# Reading an Antibody Interface on Integration Host Factor Subunit Alpha

The surface covered here was a patch of helices joined by a short loop, with charged, greasy and aromatic side chains close together. It belongs to integration host factor subunit alpha from Eubacteriales, half of a bacterial protein pair that binds and bends DNA. The binder was an antibody Fv, one heavy-chain and one light-chain variable domain. Both the complexes and the verdicts on binding were computed from predicted structures; nothing was measured.

Target, integration host factor subunit alpha: MKKSEFAAMVAERAGIRKKDAEYIVDLTFRCLSDALAQGERVSVSGFGVFETRERAARTGRVPSTGEQIEIPAAQVPVFKPAKQLKEKVNPS

Starting design, heavy chain then light chain: VH: QVQLVQSGAEVKKPGSSVKVSCKASGYTFVLYEIHWVRQAPGQGLEWIGWILPYYDETEYNEKFKGKATITADESTNTAYMELSSLRSEDTAVYYCARYEIFVGLPYWGQGTLVTVSS VL: DIQMTQSPSTLSASVGDRVTITCRSSQSLSLNKGNNALEWYQQKPGKAPKLLIYKASNLYSGVPARFSGSGSGTEFTLTISSLQPDDFATYYCFQLLEDTGTFGQGTKVEVK

In silico complex, binder last:
């Protein structure tokens, strides 16, 4: 499912033009992206939490050559699903 | 206060080209479509196309494909419409308008008269 | 793609008259929840168009209450309940259901 098809689903349920739904969907993910870039945590009730974590510096290998390299610390965006979302994906 | 200020009137010869500007202010330029509409003397409104500057995405009335080129410059908050191979039938007032989500076209430029004569 | 036809093309009226303008589309402009992707614009000579009605029936901010819109699907109506001197103008319906827009040919409301 592409973003445009997802936005069409939103448009249908809201009774709005597809282009208006696309604007809102784009703005939503753009705001989410900006918040994560600032180190902010975004919690969406019943869905989950978006945040950044620091991944520590470590030693790794170049897959094509096997060469050992230093991998620096980095900020990594992560998503922690809520229980409700996990249960929706795997109903008992 | 959304404002759209267009370039001044143009007089052109057949076969030449013209580029009309639409300078936007009062909002985040890249996030909203700019539409172009023309009106020949004594005639109705004719929709030309739009640009969404964020994606550099355009759409055109089929009639104007190959005739009109809509562009935007984010550094100056200005949209442009270029008309090529001008003919006398292209004599019209050209308007830019900003799309408002959930609404339509509430914000319009003052119009630019393009006159094509030999 | 979507054709828009207005009637009448010209309408002669007097101040105080109830004026009705019709717009017909070649395809349905219906959205869910009773919304329609249809606008009405007013234009006076030498001026840019002015938005009056959006979603077929919603009055835009600052537009006098004597203006109203109705209809759904393929048939829409603009009504001026009591024509005022400021209302002598040309009126256009407009669709932008998908990516390409279409104006109706216009209805000129002139002094009888």
């Amino acid at each position: 499912m592409k973003k445009s098809e997802f936005a069409a689903m939103v448009a249908e349920r809201a009774g709005i033009r597809k282009k208006d739904a696309e604007y809102i969907v784009d703005l939503t993910f753009r705001c989410l992206s900006d918040a994560l870039a600032q180190g902010e945590r975004v919690s969406v009730s019943g869905f989950g939490v978006f945040e950044t974590r620091e991944r520590a510096a470590r030693t790794g290998r170049v897959p094509s050559t096997g060469e050992q390299i230093e991998i620096p610390a980095a900020q990594v965006p992560v998503f922690k699903p809520a229980k409700q979302l996990k249960e929706k994906v795997n109903p008992s | 206060q959304v404002q759209l200020v267009q370039s001044g009137a143009e007089v052109k010869k057949p076969g030449s080209s013209v580029k009309v500007s639409c300078k936007a202010s009062g909002y985040t330029f890249v996030l909203y479509e700019i539409h172009w509409v023309r009106q020949a003397p004594g005639q109705g409104l004719e929709w030309i196309g739009w640009i969404l500057p964020y994606y550099d995405e355009t759409e055109y009335n089929e009639k104007f494909k190959g005739k009109a080129t809509i562009t935007a410059d984010e550094s100056t908050n200005t949209a442009y419409m270029e008309l090529s191979s001008l003919r006398s039938e292209d004599t019209a007032v050209y308007y830019c308008a900003r799309y408002e989500i959930f609404v339509g076209l509430p914000y319009w430029g003052q119009g630019t008269l393009v006159t094509v004569s030999s | 793609d979507i054709q828009m036809t207005q009637s009448p093309s010209t309408l002669s009226a007097s101040v105080g008259d109830r004026v009705t303008i019709t717009c017909r589309s070649s395809q349905s402009l219906s959205l869910n929840k009773g919304n329609n992707a249809l606008e009405w614009y007013q234009q006076k000579p030498g001026k840019a168009p002015k938005l009056l009605i959006y979603k077929a029936s919603n009055l835009y901010s600052g537009v006098p209450a004597r203006f109203s819109g109705s209809g759904s699907g393929t048939e829409f109506t603009l009504t001026i309940s009591s024509l005022q001197p400021d209302d002598f103008a040309t009126y256009y319906c407009f669709q932008l259901l998908e990516d390409t827009g279409t104006f109706g040919q216009g209805t000129k409301v002139e002094v009888k």

Numbering ran sequentially along each chain as shown. On the target, the patch offered basic residues (R13, K19, R30, and R17 in the loop), acids (E12, D20, D26) and greasier ones (A14, I16, Y23, I24, L27). In the starting model, heavy-chain E33 formed a salt bridge with target K19, and light-chain E39 did so with target R17. Heavy-chain Y99, I101 and F102 lay over the helix around target D20, while light-chain L31, N32 and N35 followed the stretch from E12 to R17. Each variant below was made from the working design, meaning the best so far, and replaced it only if predicted to bind better.

**Variant 1.** The swaps were heavy-chain L31F in CDR-H1 and light-chain L31Y in CDR-L1. Set against the working design, the variant's predicted binding was inferior, so the design stayed as it was. Heavy-chain L31 had made slight contact with target Y23, and light-chain L31 had rested on I16 and R17. Neither new ring could be placed reliably in the model. Both swaps added bulk, which may have been hard to fit.

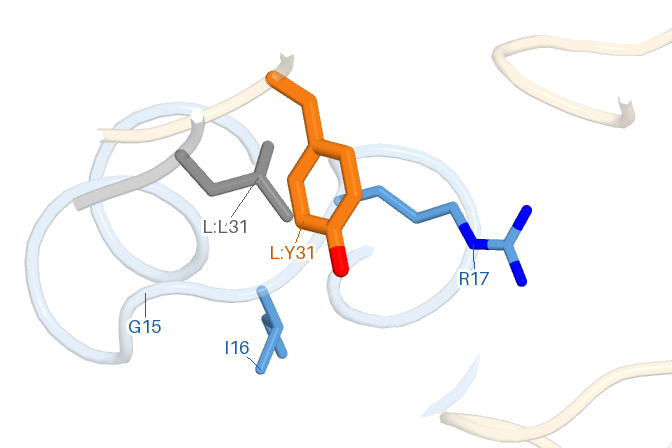
Close-up of light-chain L31Y near target G15, I16 and R17, with the old side chain gray, the new one orange and the target's residues blue. Here and below, any dashes link polar atoms that lie close in one sampled model; only those that persist from model to model count as bonds in the text.

**Variant 2.** Two swaps fell in CDR-H3: heavy-chain Y99L and F102Y. Taken together, they appeared to disfavor binding strongly in the prediction, and the working design was kept. Y99 had hydrogen-bonded to target R17 and D20 and packed against K19 and D20. F102 had covered I16, D20 and I24, with its backbone bonded to D20. The model gave no dependable position for either replacement. Leucine's side chain cannot hydrogen-bond, a likely part of the cost.

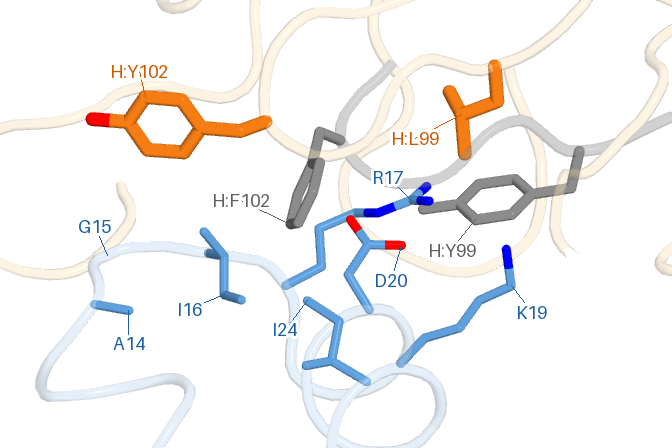
Close-up of heavy-chain Y99L and F102Y with target A14, G15, I16, R17, K19, D20 and I24.

**Variant 3.** Scored heavy-chain Y55L in CDR-H2 with light-chain E98K in CDR-L3. Verdict: neutral, with predicted binding about the same, and the working design was retained. Y55 had hydrogen-bonded to target K3 and D26 and packed on D26; L55 leaned on Y23 instead. E98 had only grazed K19, whereas K98 made a backbone hydrogen bond to R17. Light-chain N35 also gained packing on G15. The new contacts may have offset the lost ones.

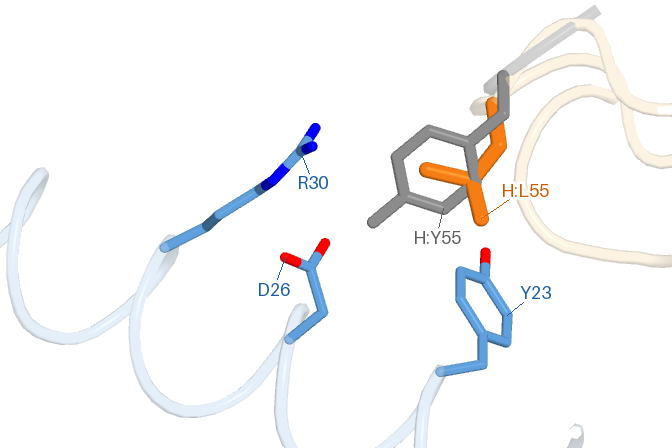
Close-up of heavy-chain Y55L near target Y23, D26 and R30, with the old binder laid onto the new pose.

**Variant 4.** Heavy-chain Y99I and light-chain L31I were set against the working design, and the pair's predicted binding was far inferior. Neither was carried forward. Y99 had held target R17 and D20 by hydrogen bonds, and light-chain L31 had sat against I16 and R17. Both isoleucines lacked a trustworthy placement. At position 99, isoleucine, like leucine, has no side-chain group for hydrogen bonding, which probably hurt. The share owed to the light-chain swap is unknown.

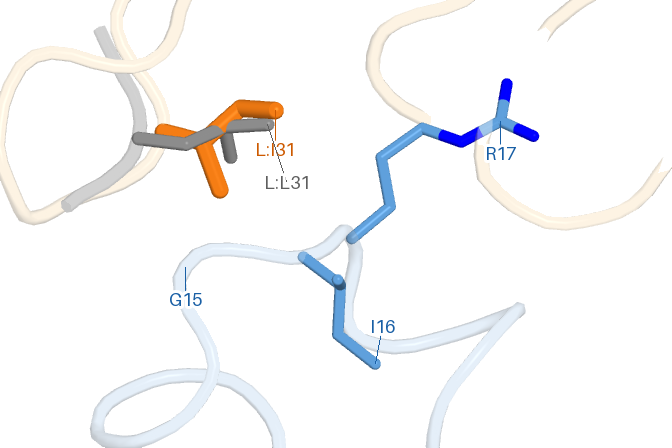
Close-up of light-chain L31I near target G15, I16 and R17.

**Variant 5.** The swaps were heavy-chain L31V in CDR-H1 and V103I in CDR-H3. Taken together, they appeared to favor binding in the prediction, and both entered the working design. L31 had touched target Y23 only lightly, while V31 packed against it. At position 103, valine and isoleucine alike made just a slight contact with R17. The firmer greasy contact with Y23 may have helped, though the two swaps were not separated.

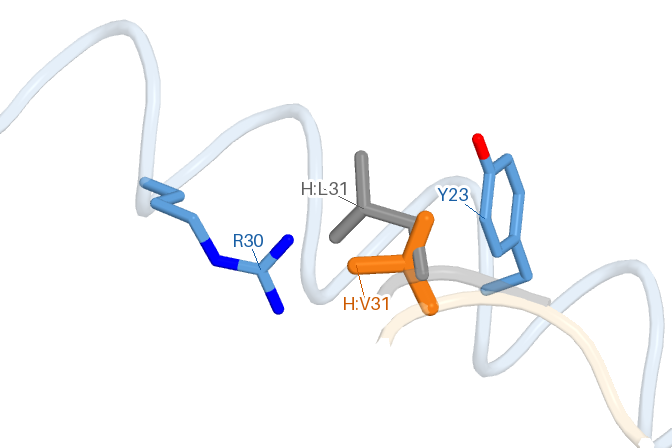
Close-up of heavy-chain L31V near target Y23 and R30.

**Variant 6.** Scored light-chain K33R in CDR-L1 with L96S in CDR-L3. Verdict: a large predicted loss, and the working design was unchanged. K33 had packed on target G15. L96 had covered part of K19 and made a backbone hydrogen bond to R17. Neither new side chain was confidently placed. Serine is smaller and more polar than leucine, so it probably covered K19 less well; the arginine's effect could not be isolated.

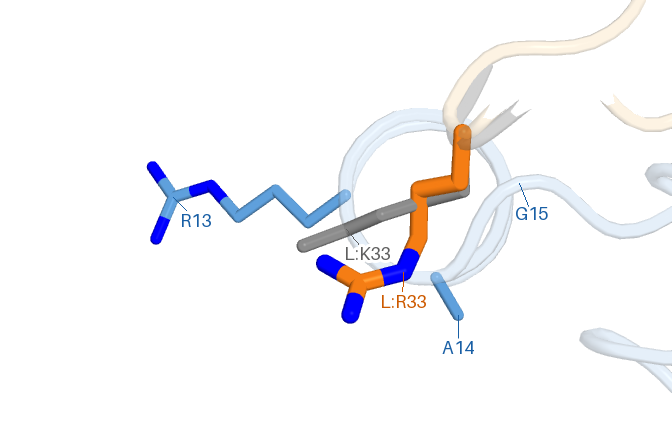
Close-up of light-chain K33R near target R13, A14 and G15.

**Variant 7.** Heavy-chain Y55F in CDR-H2 and F102L in CDR-H3 were set against the working design, and predicted binding was inferior. The pair was dropped. Y55 had hydrogen-bonded to target D26; F55 only packed there. L102 kept I16, D20 and the backbone bond to D20, but lost I24. Heavy-chain Y54 gained packing on R30 and I101 on I24, while Y99 lost K19. V31 exchanged packing on Y23 for a backbone hydrogen bond. Losing the polar link to D26 may have mattered, although leucine at 55 had earlier tied in another pair.

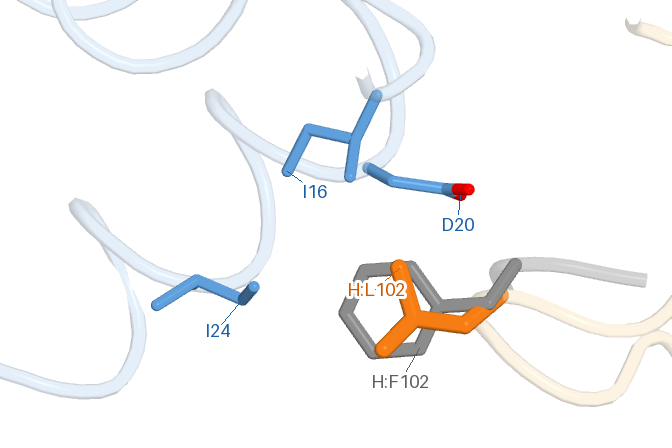
Close-up of heavy-chain F102L near target I16, D20 and I24.

**Variant 8.** The swaps were light-chain L31D in CDR-L1 and L96I in CDR-L3. Taken together, they appeared to disfavor binding strongly in the prediction, and the working design stood. L31 had packed on target G15, I16 and R17, but D31 merely brushed G15. I96 lost both the packing on K19 and the backbone bond to R17. The binder also shifted, and heavy-chain E33 left K19 for R17, ending near the like-charged D20. Replacing greasy leucine with charged aspartate plausibly weakened the cover over I16.

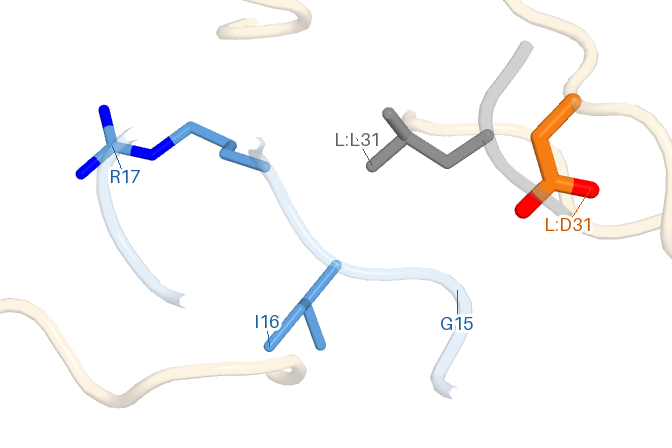
Close-up of light-chain L31D near target G15, I16 and R17.

**Variant 9.** Scored heavy-chain V30K in CDR-H1 with light-chain N36S in CDR-L1. Verdict: a predicted loss, so neither was kept. None of the old or new side chains held a lasting contact with the target. The only change seen was heavy-chain Y54 packing on target R30, which would not suggest a loss. The contacts leave this result unexplained.

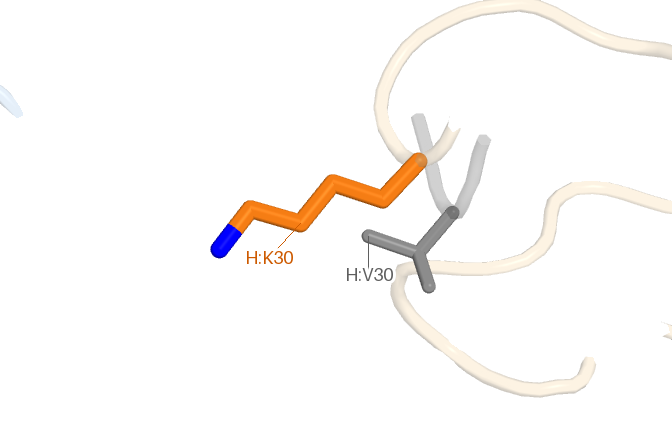
Close-up of heavy-chain V30K, with no target residue close enough to be drawn.

**Variant 10.** Heavy-chain V31Y and light-chain L38V, both in first CDR loops, were set against the working design, and predicted binding was inferior. The design kept V31 and L38. V31 had packed on target Y23, but Y31 only skimmed it. L38 had touched R17 lightly, and V38 lost even that. Gains by heavy-chain Y55 on D26 and I101 on I24 did not make up the difference. As with phenylalanine at 31, a bulky ring may have fitted poorly.

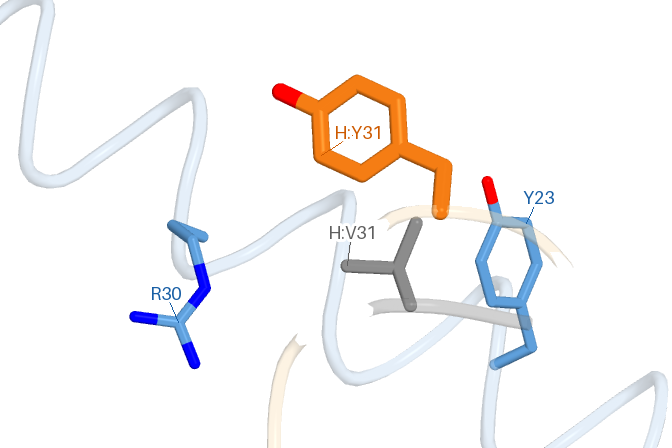
Close-up of heavy-chain V31Y near target Y23 and R30.

**Variant 11.** The swaps were light-chain N35P in CDR-L1 and L97I in CDR-L3. Taken together, they appeared to disfavor binding strongly in the prediction, and the working design remained. N35's side chain had hydrogen-bonded to the backbone of target G15, while L97 had lightly touched R17. Neither replacement settled into a clear position. Proline's side chain cannot form such a hydrogen bond, a probable contributor.

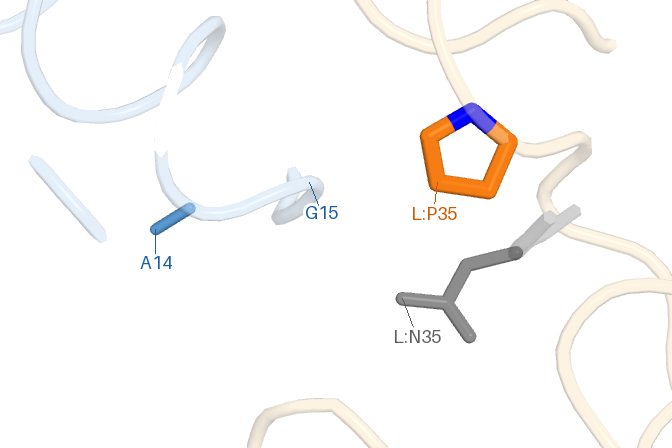
Close-up of light-chain N35P near target A14 and G15.

**Variant 12.** Scored light-chain L31R in CDR-L1 with E98A in CDR-L3. Verdict: a predicted loss, and the swaps were set aside. R31 still packed on target G15, I16 and R17, and A98 gained a backbone hydrogen bond to R17. The binder shifted, however: heavy-chain E33 moved from K19 to R17, close to D20. Heavy-chain Y99 lost K19 and I101 lost Y23, though L52 gained Y23. Arginine against R17 set like charges together, a plausible penalty.

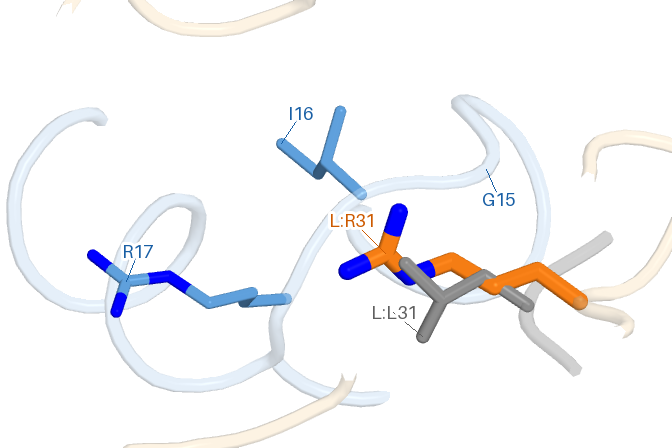
Close-up of light-chain L31R near target G15, I16 and R17.

**Variant 13.** Heavy-chain Y54D in CDR-H2 and F102V in CDR-H3 were set against the working design, and predicted binding was superior. Both were carried forward. Y54 had barely met target R30; D54 formed a salt bridge with it, and also packed on and hydrogen-bonded to Y23. V102 gave up most of F102's contacts, keeping a faint one with I16. In the shifted pose, E33 paired with R17 near D20, W50 packed on K19, and Y99 lost its bond to R17 and its packing on K19. The opposite charges of D54 and R30 offer a likely reason, but the pair was not split.

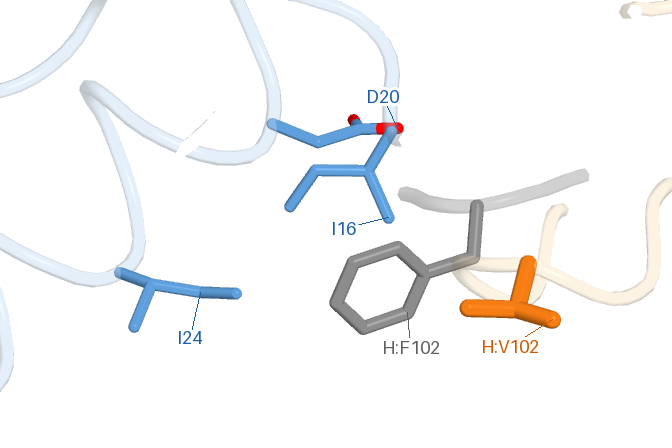
Close-up of heavy-chain F102V near target I16, D20 and I24.

**Variant 14.** The swaps were heavy-chain E57M in CDR-H2 and light-chain E98D in CDR-L3. Taken together, they appeared to disfavor binding strongly in the prediction, and the working design was kept. E57 had formed a salt bridge with target K19, while M57 held nothing. D98 lost E98's backbone bond to R17 and only grazed K19. As the pose moved, E33 returned to K19 and W50 lost its packing there. V31 gained a backbone bond to Y23, and Y99 one to R17. Methionine carries no charge to pair with K19, which probably cost something.

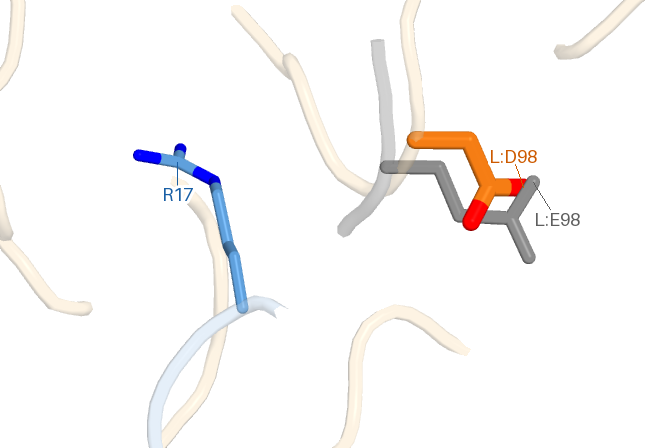
Close-up of light-chain E98D near target R17.

**Variant 15.** Scored heavy-chain Y99L in CDR-H3 with light-chain L97Y in CDR-L3. Verdict: a large predicted loss, leaving the working design in place. Y99 had packed on target R17 and D20 and hydrogen-bonded to D20; L99 just grazed R17 and K19. Position 97 touched R17 lightly before and after. The pose shifted, E33 went back to K19, W50 lost K19, and heavy-chain Y32 gained packing and a hydrogen bond with Y23. The missing polar contact with D20 again seems a likely cause.

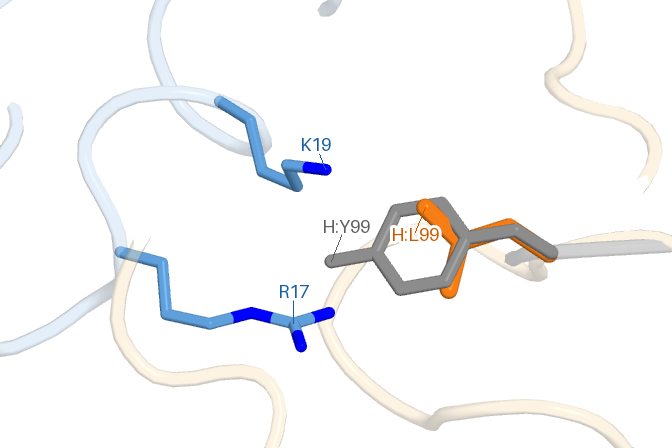
Close-up of heavy-chain Y99L near target R17 and K19, with the old binder laid onto the new pose.

**Variant 16.** Heavy-chain W50E and Y55D, both in CDR-H2, were set against the working design, and predicted binding was inferior. W50 and Y55 stayed. E50 exchanged W50's packing on target K19 for a salt bridge, and E33 also gained one there, but E57 lost its own. D55 lost Y55's packing on Y23 and hydrogen bond to D26. V31 left Y23, while Y99 regained a bond to R17. Aspartate near the acidic D26 may have been unwelcome.

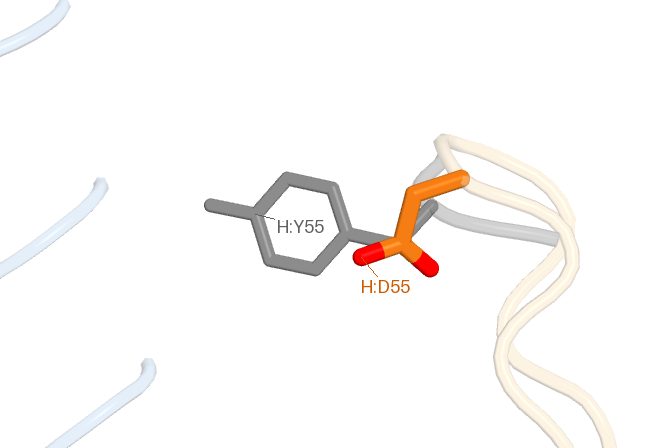
Close-up of heavy-chain Y55D with the old binder laid onto the new pose, and no target residue close enough to be drawn.

**Variant 17.** The swaps were heavy-chain Y55D in CDR-H2 and light-chain K55L in CDR-L2. Taken together, they appeared to disfavor binding in the prediction, and the working design was retained. D55 again held no steady contact. K55's side chain had hydrogen-bonded to the backbone of target G15, and L55 lost that link. The pose shifted, with E33 moving from R17 to K19 and W50 losing K19, while I101 gained Y23 and V102 gained I16. Leucine's inability to hydrogen-bond may have added to the loss.

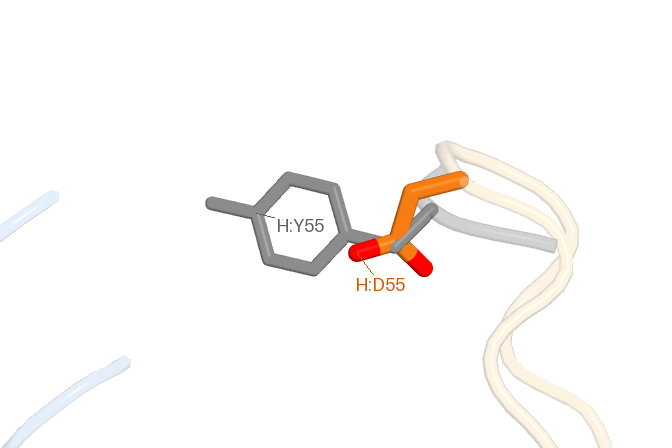
Close-up of heavy-chain Y55D, paired here with light-chain K55L, with the old binder laid onto the new pose and no target residue close enough to be drawn.

**Variant 18.** Scored heavy-chain V31L in CDR-H1 with light-chain G34D in CDR-L1. Verdict: a predicted gain, and both swaps joined the working design. V31 had packed on target Y23; L31 packed on L27 instead. Neither G34 nor D34 held a steady contact with the target. Greasy L31 against greasy L27 is a sensible pairing, but the contacts do not show what D34 contributed.

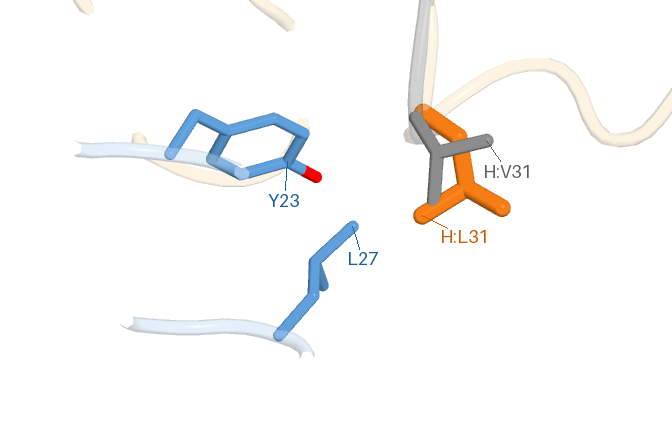
Close-up of heavy-chain V31L near target Y23 and L27.

The last variant was the best overall, and its predicted binding was far better than the starting design's. Heavy-chain position 31 had returned to its original leucine, so the net changes were heavy-chain Y54D, F102V and V103I and light-chain G34D. The modelled interface carried only moderate confidence.

Final design, heavy chain then light chain: VH: QVQLVQSGAEVKKPGSSVKVSCKASGYTFVLYEIHWVRQAPGQGLEWIGWILPDYDETEYNEKFKGKATITADESTNTAYMELSSLRSEDTAVYYCARYEIVIGLPYWGQGTLVTVSS VL: DIQMTQSPSTLSASVGDRVTITCRSSQSLSLNKDNNALEWYQQKPGKAPKLLIYKASNLYSGVPARFSGSGSGTEFTLTISSLQPDDFATYYCFQLLEDTGTFGQGTKVEVK

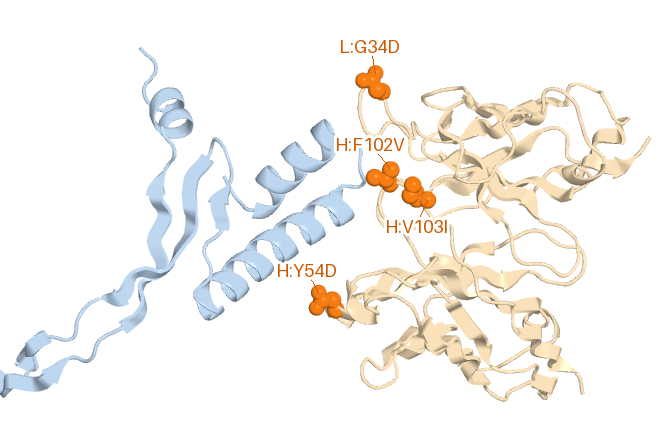
The whole final complex, with the target pale blue, the binder pale orange and the side chains that differ from the start shown as orange spheres.

**What this target wants from a binder**

The predictions favored a heavy chain that answers the target's charges and a light chain that fits closely along its loop. Heavy-chain Y99 was the clearest case: leucine twice and isoleucine once came with large predicted losses, so a side chain that can both pack and hydrogen-bond near D20 looks worth keeping. Acids suited the basic residues, with D54 meeting R30 and E57 meeting K19, although each was tested only within a pair. E33 paired with R17 in the final model but lay close to D20, a possible weakness that no swap tested.

At heavy-chain position 31, leucine and valine appeared in gains and the larger rings in losses, which favors a modest greasy residue near Y23 and L27. At 55, tyrosine remained the safest choice: aspartate lost twice and phenylalanine once, while leucine tied. At 102, valine was accepted alongside D54, so a large ring there did not seem essential.

On the light chain, L31 outlasted tyrosine, isoleucine, aspartate and arginine, and L96 outlasted serine and isoleucine, always in paired tests. Both positions seem to want leucine. N35 and K55 reached the backbone of G15, and the predictions favored keeping side chains there that can hydrogen-bond. The main things to avoid were an acid beside D26, added positive charge beside R17, and greasy replacements for side chains that hydrogen-bond to the target.